# Substitutions in a minibinder against a COQ10 START domain protein

The target is Coenzyme Q-binding protein COQ10 START domain-containing protein, from Rhodospirillales.

Target sequence: MGLSGRFAAEFPGLAASSLFAVASDIESYPLFIPWCRSARVLADDGDVRQVENHFGAGPVDMRFLTRAQADPPHSLSITSDDGPFRSFRLDWTFREGHVEARYHISLRSPLLQGLAAFGMPEVERRIVSQFRQRVRDLHGV

Starting binder sequence: MTPEGLAEFQRIMPRKLRAYLGLGNPSPEQLDEVVRELVADAKRLGIPFTEEEIRIAVLMIQDIFS

Folding the sequences together gives this model.
């Protein structure tokens, strides 16, 4: 039960550490993650960050906690079982010139879970497009 | 709720959402109408989705496709 997917982007010549830094700046996620209104790091023990998220559209606001765990500059894993998520996992991986993300989403609402296949292709497209813009803004490429 | 009813609703809802999104700039009244139609579909199919749940879903989908 759940929906899995994947997206990737190429950035020739850009270091893995540069791409990691963009994706790992979770408090900037409102700039490139659809529906994300805010993401705030509540705690950081040097290994794992606890993050408070607000997602929504118009009058809708959904709050949930996530955990972010990184192996710089190689990977970033974001997970949750809070709020709308029965389980959520997003695994970013990085290498020179390349970013890939894989996700698995199991939602508590059968209504929202049934719609995920309808909505996630556009969500993926927006993330790739806005992540590219974020990289351009920060690195001039 | 039965698996058959849920599966049928999951076929209906994307069709109605595509039609709703195809209106271009739907009015608040058009939003209310598609929500009422989906609530009626859920009731007919024996599925316990509330109006609030359906409205949230429509608004989230509308946002990503706007």
């Amino acid at each position: 039960m759940g929906l899995s997917g994947r997206f990737a982007a190429e950035f020739p010549g850009l270091a893995a550490s540069s791409l990691f830094a963009v994706a790992s700046d979770i408090e900037s996620y409102p700039l490139f993650i659809p529906w994300c209104r805010s993401a705030r790091v509540l705690a950081d023990d040097g290994d794992v960050r606890q993050v408070e998220n607000h997602f929504g559209a118009g009058p809708v606001d959904m709050r949930f906690l996530t955990r972010a765990q990184a192996d710089p500059p190689h990977s970033l894993s974001i997970t949750s079982d809070d709020g709308p998520f029965r389980s959520f996992r997003l695994d970013w991986t990085f290498r020179e010139g390349h970013v890939e993300a894989r996700y698995h989403i199991s939602l508590r609402s059968p209504l929202l879970q049934g719609l995920a296949a309808f909505g996630m292709p556009e969500v993926e497209r927006r993330i790739v497009s806005q992540f590219r813009q974020r990289v351009r803004d920060l690195h001039g490429v | 709720m039965t698996p058959e009813g849920l599966a049928e609703f999951q076929r209906i809802m994307p069709r109605k959402l595509r039609a709703y999104l195809g209106l271009g700039n739907p009015s608040p009244e058009q939003l209310d109408e598609v929500v009422r139609e989906l609530v009626a579909d859920a009731k007919r199919l024996g599925i316990p989705f509330t109006e609030e749940e359906i409205r949230i879903a429509v608004l989230m989908i509308q946002d990503i496709f706007s």

All structures and outcomes here are computational predictions, with nothing measured in the laboratory.

## Candidate 1: Ile56 to Asp

In helix 3 of the starting binder, Ile56, which rests against target Val60, becomes Asp. The substitution is expected to enhance affinity, and this candidate becomes the reference, the best design so far, on which subsequent candidates are built and judged.

Asp56 lies against target Pro59 instead. Binder Asp63 gains a hydrogen bond to the backbone of target Gly58, and binder Met60 trades target Trp35 for Leu112. Binder Met13 also reaches target Gly114, while binder Leu59 leaves target Val60. The benefit may come from this resettling along the target loop more than from the charge itself.

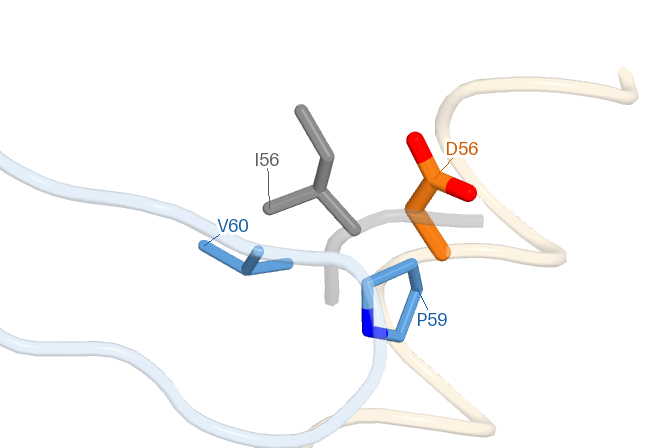
Ile56 to Asp beside target Pro59 and Val60, with the old side chain gray, the new one orange and target residues blue. In every panel, a dashed line is a polar contact in that particular model; only those that persist from model to model count as bonds in the text.

## Candidate 2: Leu59 to Ile

Binder Leu59, in helix 3, touches target Pro59 and is exchanged for its isomer Ile. Predicted affinity is essentially unchanged, so the reference stands. Ile59 still meets the proline, although binder Met60 loses target Leu112. This contact seems indifferent to where the side chain branches.

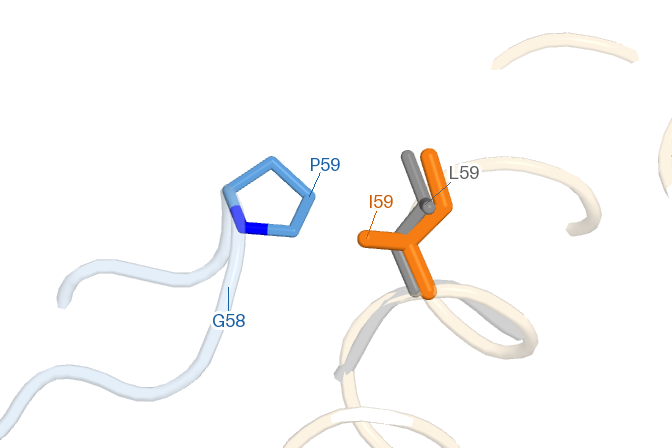
Leu59 to Ile, with target Gly58 and Pro59.

## Candidate 3: Asp63 to Glu

Glu replaces binder Asp63, a helix 3 residue that contacts target Ala57 and Gly58 and hydrogen-bonds to the Gly58 backbone. No appreciable effect on affinity is expected, and Asp is retained. Glu63 makes the same interactions, suggesting that the carboxylate can serve the loop despite an extra methylene group.

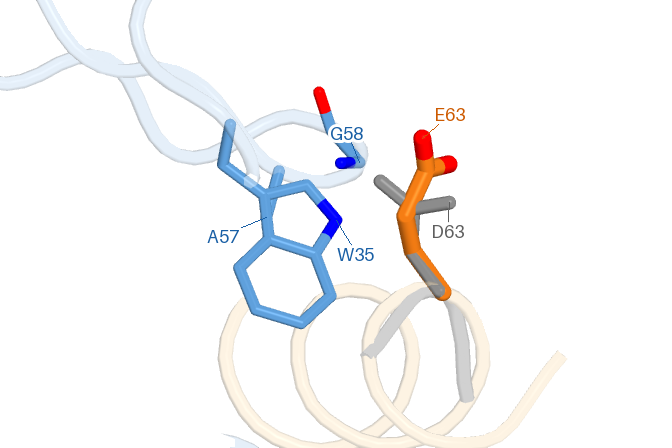
Asp63 to Glu, with target Trp35, Ala57 and Gly58.

## Candidate 4: Asp63 to Leu

The same binder aspartate, bonded to the backbone of target Gly58, now becomes Leu. This is expected to reduce affinity sharply and is not carried forward.

Leu63 touches target Trp35 and Ala57 but has no hold on Gly58, and binder Met60 loses target Ala57. Leucine resembles aspartate in shape, yet its side chain cannot accept a hydrogen bond. Given the tolerance of Glu, the missing polar interaction is the likely cause.

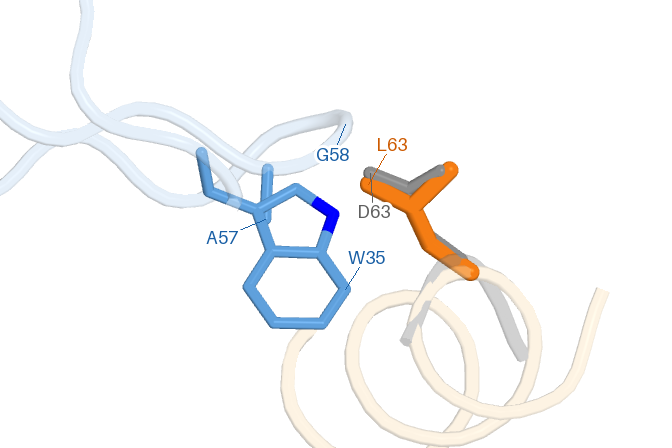
Asp63 to Leu, with target Trp35, Ala57 and Gly58.

## Candidate 5: Ala57 to Val

The binder's own Ala57, in helix 3, sits against target Leu111 and is enlarged to Val. Affinity is expected to stay about level, and the reference keeps Ala. Val57 reaches both Leu111 and Leu115 of the target. Binder Leu17 also gains target Leu115, whereas binder Met13 loses target Gly114. The added hydrophobic contact apparently brings no net advantage.

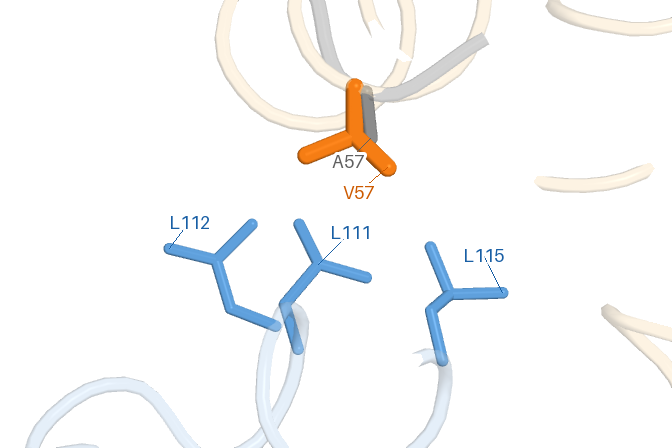
Binder Ala57 to Val, with target Leu111, Leu112 and Leu115.

## Candidate 6: Ile61 to Asn

Ile61 in binder helix 3, which lies across target Leu115 and Phe118, is changed to Asn. A large reduction in affinity is expected, and the candidate is set aside.

Asn61 retains only Phe118. Binder Asp56 slips from target Pro59 to Val60, binder Met60 returns from target Leu112 to Trp35, and binder Asp63 loses its bond to target Gly58. A polar amide probably suits this hydrophobic patch poorly, and the effects appear to spread along the helix.

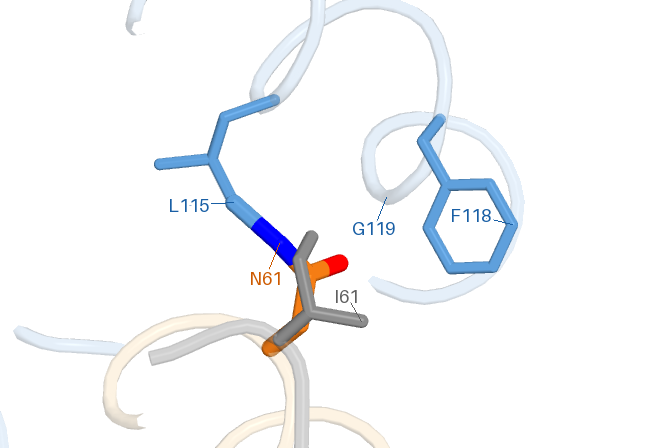
Ile61 to Asn, with target Leu115, Phe118 and Gly119.

## Candidate 7: Gln10 to Asn

Binder Gln10, in helix 1, hydrogen-bonds to the backbone of target Pro110 and touches target Gly114. Shortening it to Asn is expected to enhance affinity, so the new reference carries Asn10 alongside Asp56. Asn10 lacks the hydrogen bond and only grazes Gly114. The contacts do not explain the improvement.

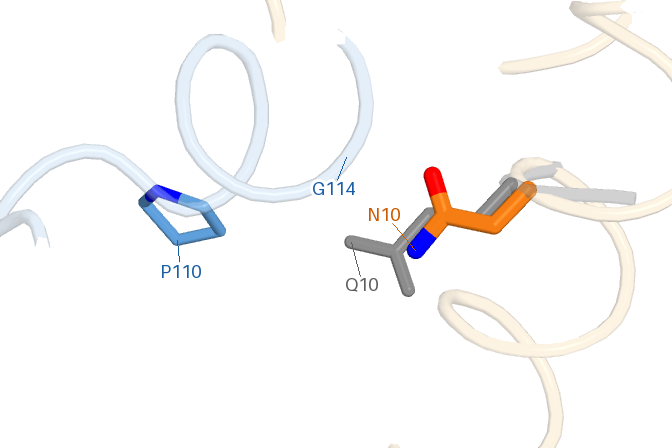
Gln10 to Asn, with target Pro110 and Gly114.

## Candidate 8: Leu21 to Ser

Ser takes the place of binder Leu21, one of several helix 1 residues around target Phe118. The change is expected to reduce affinity, and Leu stays. Ser21 has no persistent contact with the target. Binder Phe65 also loses target Gly119, though binder Met13 gains target Leu111. A small polar residue probably leaves the Phe118 ring less well covered.

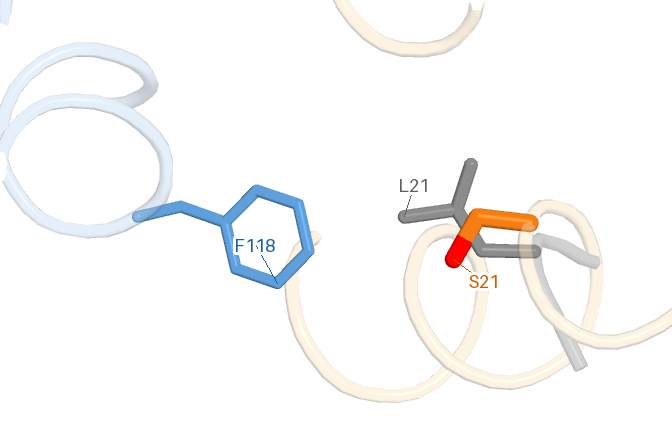
Leu21 to Ser, with target Phe118.

## Candidate 9: Leu59 to Arg

Binder Leu59, the neighbor of target Pro59, becomes a long, positively charged Arg. Expected affinity is comparable to that of the reference, which is kept. Arg59 preserves the proline contact, plausibly through its aliphatic stem while the charged end remains in solvent.

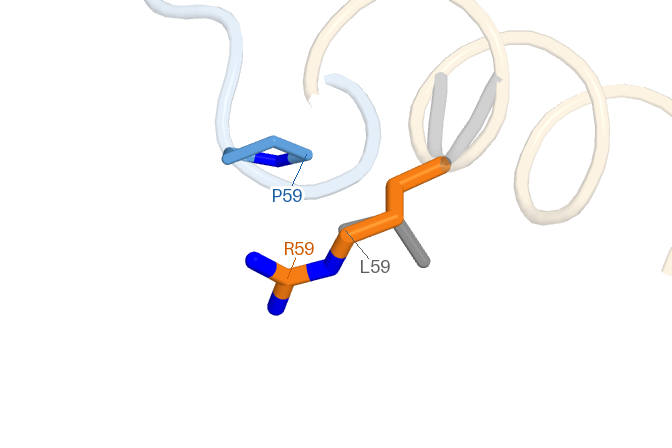
Leu59 to Arg, with target Pro59.

## Candidate 10: Phe65 to Tyr

At the end of binder helix 3, Phe65 contacts target Phe118, Gly119 and Glu122. Its substitution by Tyr is expected to be neutral for affinity and is not adopted. Tyr65 hydrogen-bonds to the Phe118 backbone and stays against Phe118 and Glu122, but loses Gly119. The new bond may merely repay the cost of taking a hydroxyl out of water.

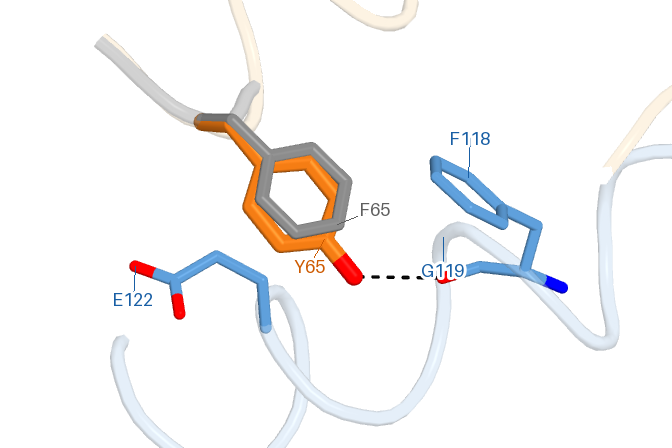
Phe65 to Tyr, with target Phe118, Gly119 and Glu122.

## Candidate 11: Ala57 to Gly

Binder Ala57, in contact with target Leu111, gives up its methyl group to become Gly. An enhancement of affinity is expected, and Gly57 joins Asn10 and Asp56 in the reference.

Gly57 makes only glancing contact with target Leu115. Removing the side chain might let the binder and target helices settle together more comfortably. However, the larger Val carries no evident penalty and glycine usually destabilizes helices, so the reason remains uncertain.

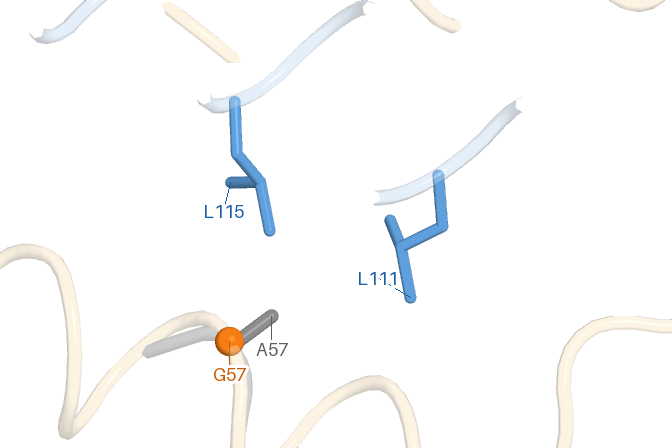
Binder Ala57 to Gly, with target Leu111 and Leu115.

## Candidate 12: Asp63 to Glu

In the current reference, binder Asp63 still touches target Ala57 and Gly58 and bonds to the latter's backbone. Substituting Glu is again expected to leave affinity much as it is, and Asp remains. Glu63 reproduces these interactions, supporting the view that the hydrogen-bonding group matters more than the exact length.

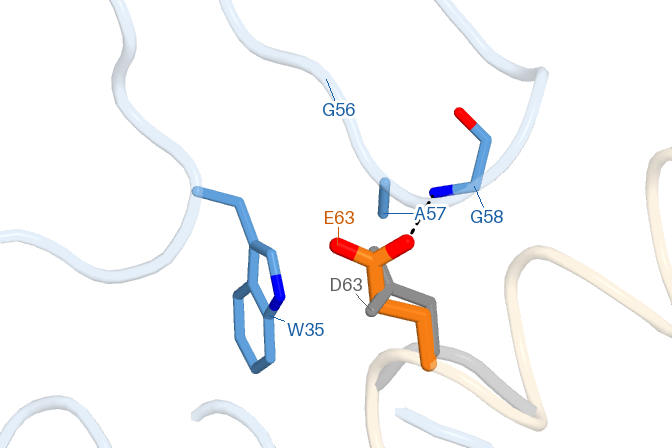
Asp63 to Glu, with target Trp35, Gly56, Ala57 and Gly58.

## Candidate 13: Phe49 to Ile

Phe49, in the binder loop before helix 3, covers target Pro110 and Leu111. Replacing it with Ile is expected to reduce affinity, so the reference is unaltered. Ile49 reaches only Leu111, and the backbone of binder Ser66 loses its hydrogen bond to target Arg126. The broad aromatic ring likely spans the start of the target helix better than a compact, branched side chain.

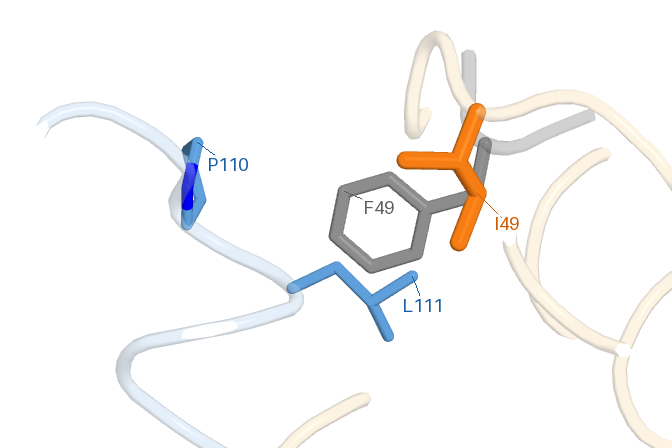
Phe49 to Ile, with target Pro110 and Leu111.

## Candidate 14: Phe65 to Tyr

Binder Phe65, still against target Phe118, Gly119 and Glu122, is changed to Tyr in the current reference. Little difference in affinity is expected, and Phe is kept. This time Tyr65 holds all of those contacts while adding the bond to the Phe118 backbone. Even with the packing intact, the hydroxyl seems to add little to what the ring provides.

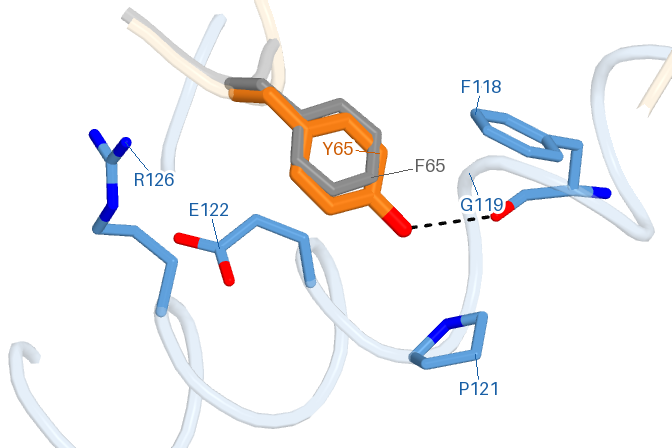
Phe65 to Tyr, with target Phe118, Gly119, Pro121, Glu122 and Arg126.

## Candidate 15: Leu59 to Ala

Binder Leu59, lying on target Pro59, is trimmed to Ala. Predicted affinity holds roughly steady, and the reference does not change. Ala59 still touches the proline. Since Ile, Arg and Ala are all tolerated, the atoms nearest the backbone probably supply what this contact needs.

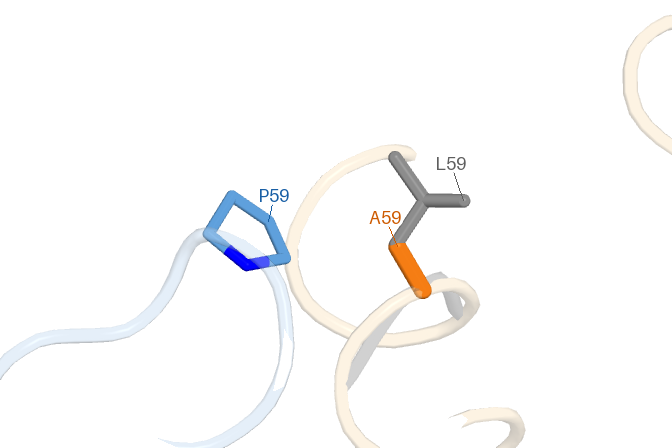
Leu59 to Ala, with target Pro59.

## Candidate 16: Met60 to Lys

Lys replaces Met60 of binder helix 3, which nestles among target Ala57, Val60, Leu112 and Leu115. The substitution is expected to reduce affinity greatly and is dropped.

Lys60 touches only Val60 and Met62 of the target. Binder Asp56 and Leu59 both leave target Pro59, and binder Asp63 loses its bond to target Gly58. Although similarly long and flexible, lysine carries a charge that is probably too costly to bury between the target's strands and helix.

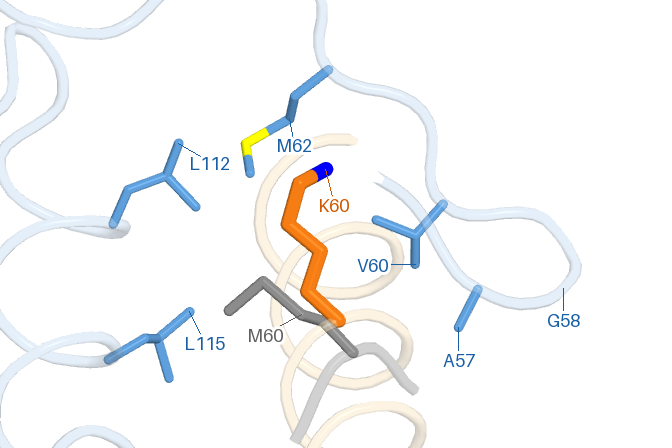
Met60 to Lys, with target Ala57, Gly58, Val60, Met62, Leu112 and Leu115.

## Candidate 17: Ile64 to Trp

Binder Ile64, in helix 3, contacts target Trp35, Glu122 and Val123, and its backbone hydrogen-bonds to target Arg126. With Trp in its place, affinity is expected to be about the same, so Ile stays.

Trp64 keeps target Trp35, Val123 and the Arg126 bond, and exchanges Glu122 for Ala116 and Gly119. Binder Met60 loses target Ala57. The site appears to have room for a larger hydrophobic group without rewarding it.

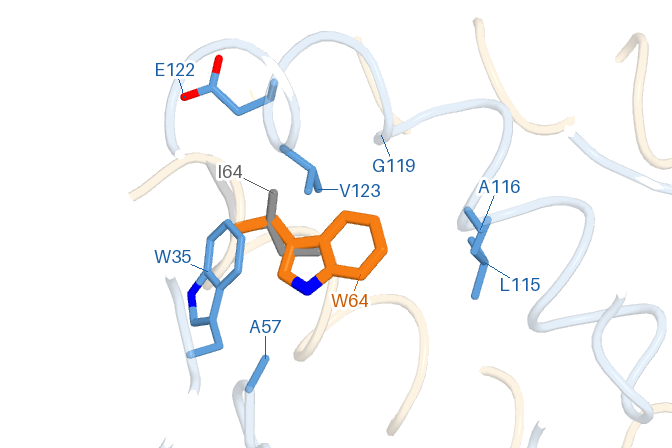
Ile64 to Trp, with target Trp35, Ala57, Leu115, Ala116, Gly119, Glu122 and Val123.

## Candidate 18: Ile64 to Asn

The same binder isoleucine, set among target Trp35, Glu122 and Val123, becomes Asn. Reduced affinity is expected, and the reference is retained.

Asn64 adds a hydrogen bond to the backbone of target Gly119 and keeps the other contacts except Val123. Binder Asp63 parts from target Gly58, and binder Ser66 loses its bond to target Arg126, while binder Asp56 and Met60 gain target Val60 and Trp35, respectively. The new interactions probably cannot offset the lost nonpolar packing and the loosened hold on the loop.

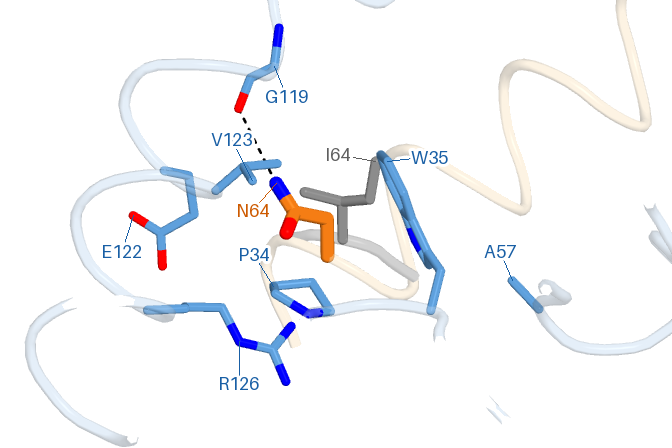
Ile64 to Asn, with target Pro34, Trp35, Ala57, Gly119, Glu122, Val123 and Arg126.

## Candidate 19: Glu52 to Lys

Glu52 in binder helix 3 has no lasting contact with the target, and substitution by Lys reverses its charge. No notable shift in affinity is expected, and Glu is kept. Lys52 likewise stays clear of the target, which probably explains the indifference.

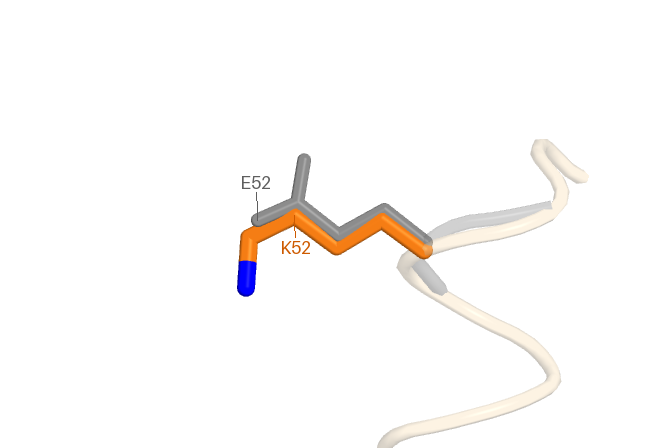
Glu52 to Lys, with no target residue near enough to be drawn.

## The design with Gln10 to Asn, Ile56 to Asp and Ala57 to Gly

Candidate 11 is the best design overall. Together, its three substitutions are expected to enhance affinity greatly over the starting binder, and its interface is predicted with confidence.

Final binder sequence: MTPEGLAEFNRIMPRKLRAYLGLGNPSPEQLDEVVRELVADAKRLGIPFTEEEIRDGVLMIQDIFS

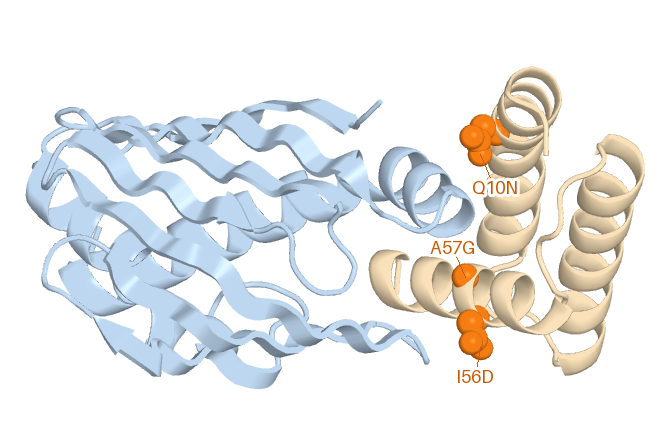
The final complex, with the target pale blue, the binder pale orange and side chains that differ from the start as orange spheres.

## What the predictions favor against this target

The predictions favor hydrophobic coverage of the target helix and the surface beside it. Binder Phe49 spans target Pro110 and Leu111, binder Met60 fills the space between strands and helix, and binder Ile61 and Leu21 flank target Phe118. Binder position 64 suits a bulky hydrophobic residue, Ile or Trp, against target Trp35 and Val123, while position 65 accepts Phe or Tyr.

The favored polar anchor is Asp or Glu at binder position 63, bonded to the backbone of target Gly58. Every large drop in predicted affinity coincides with loss of this bond. Elsewhere on the binder, Asp is preferred at 56, Gly at 57 and Asn at 10, the last two for unclear reasons. Position 59 tolerates varied side chains, and 52 accepts either charge.

The binder changes to avoid are charged or polar replacements like those at 21, 60, 61 and 64, a nonpolar residue at 63, and a smaller aliphatic residue at 49. An extra contact or hydrogen bond does not by itself imply higher predicted affinity.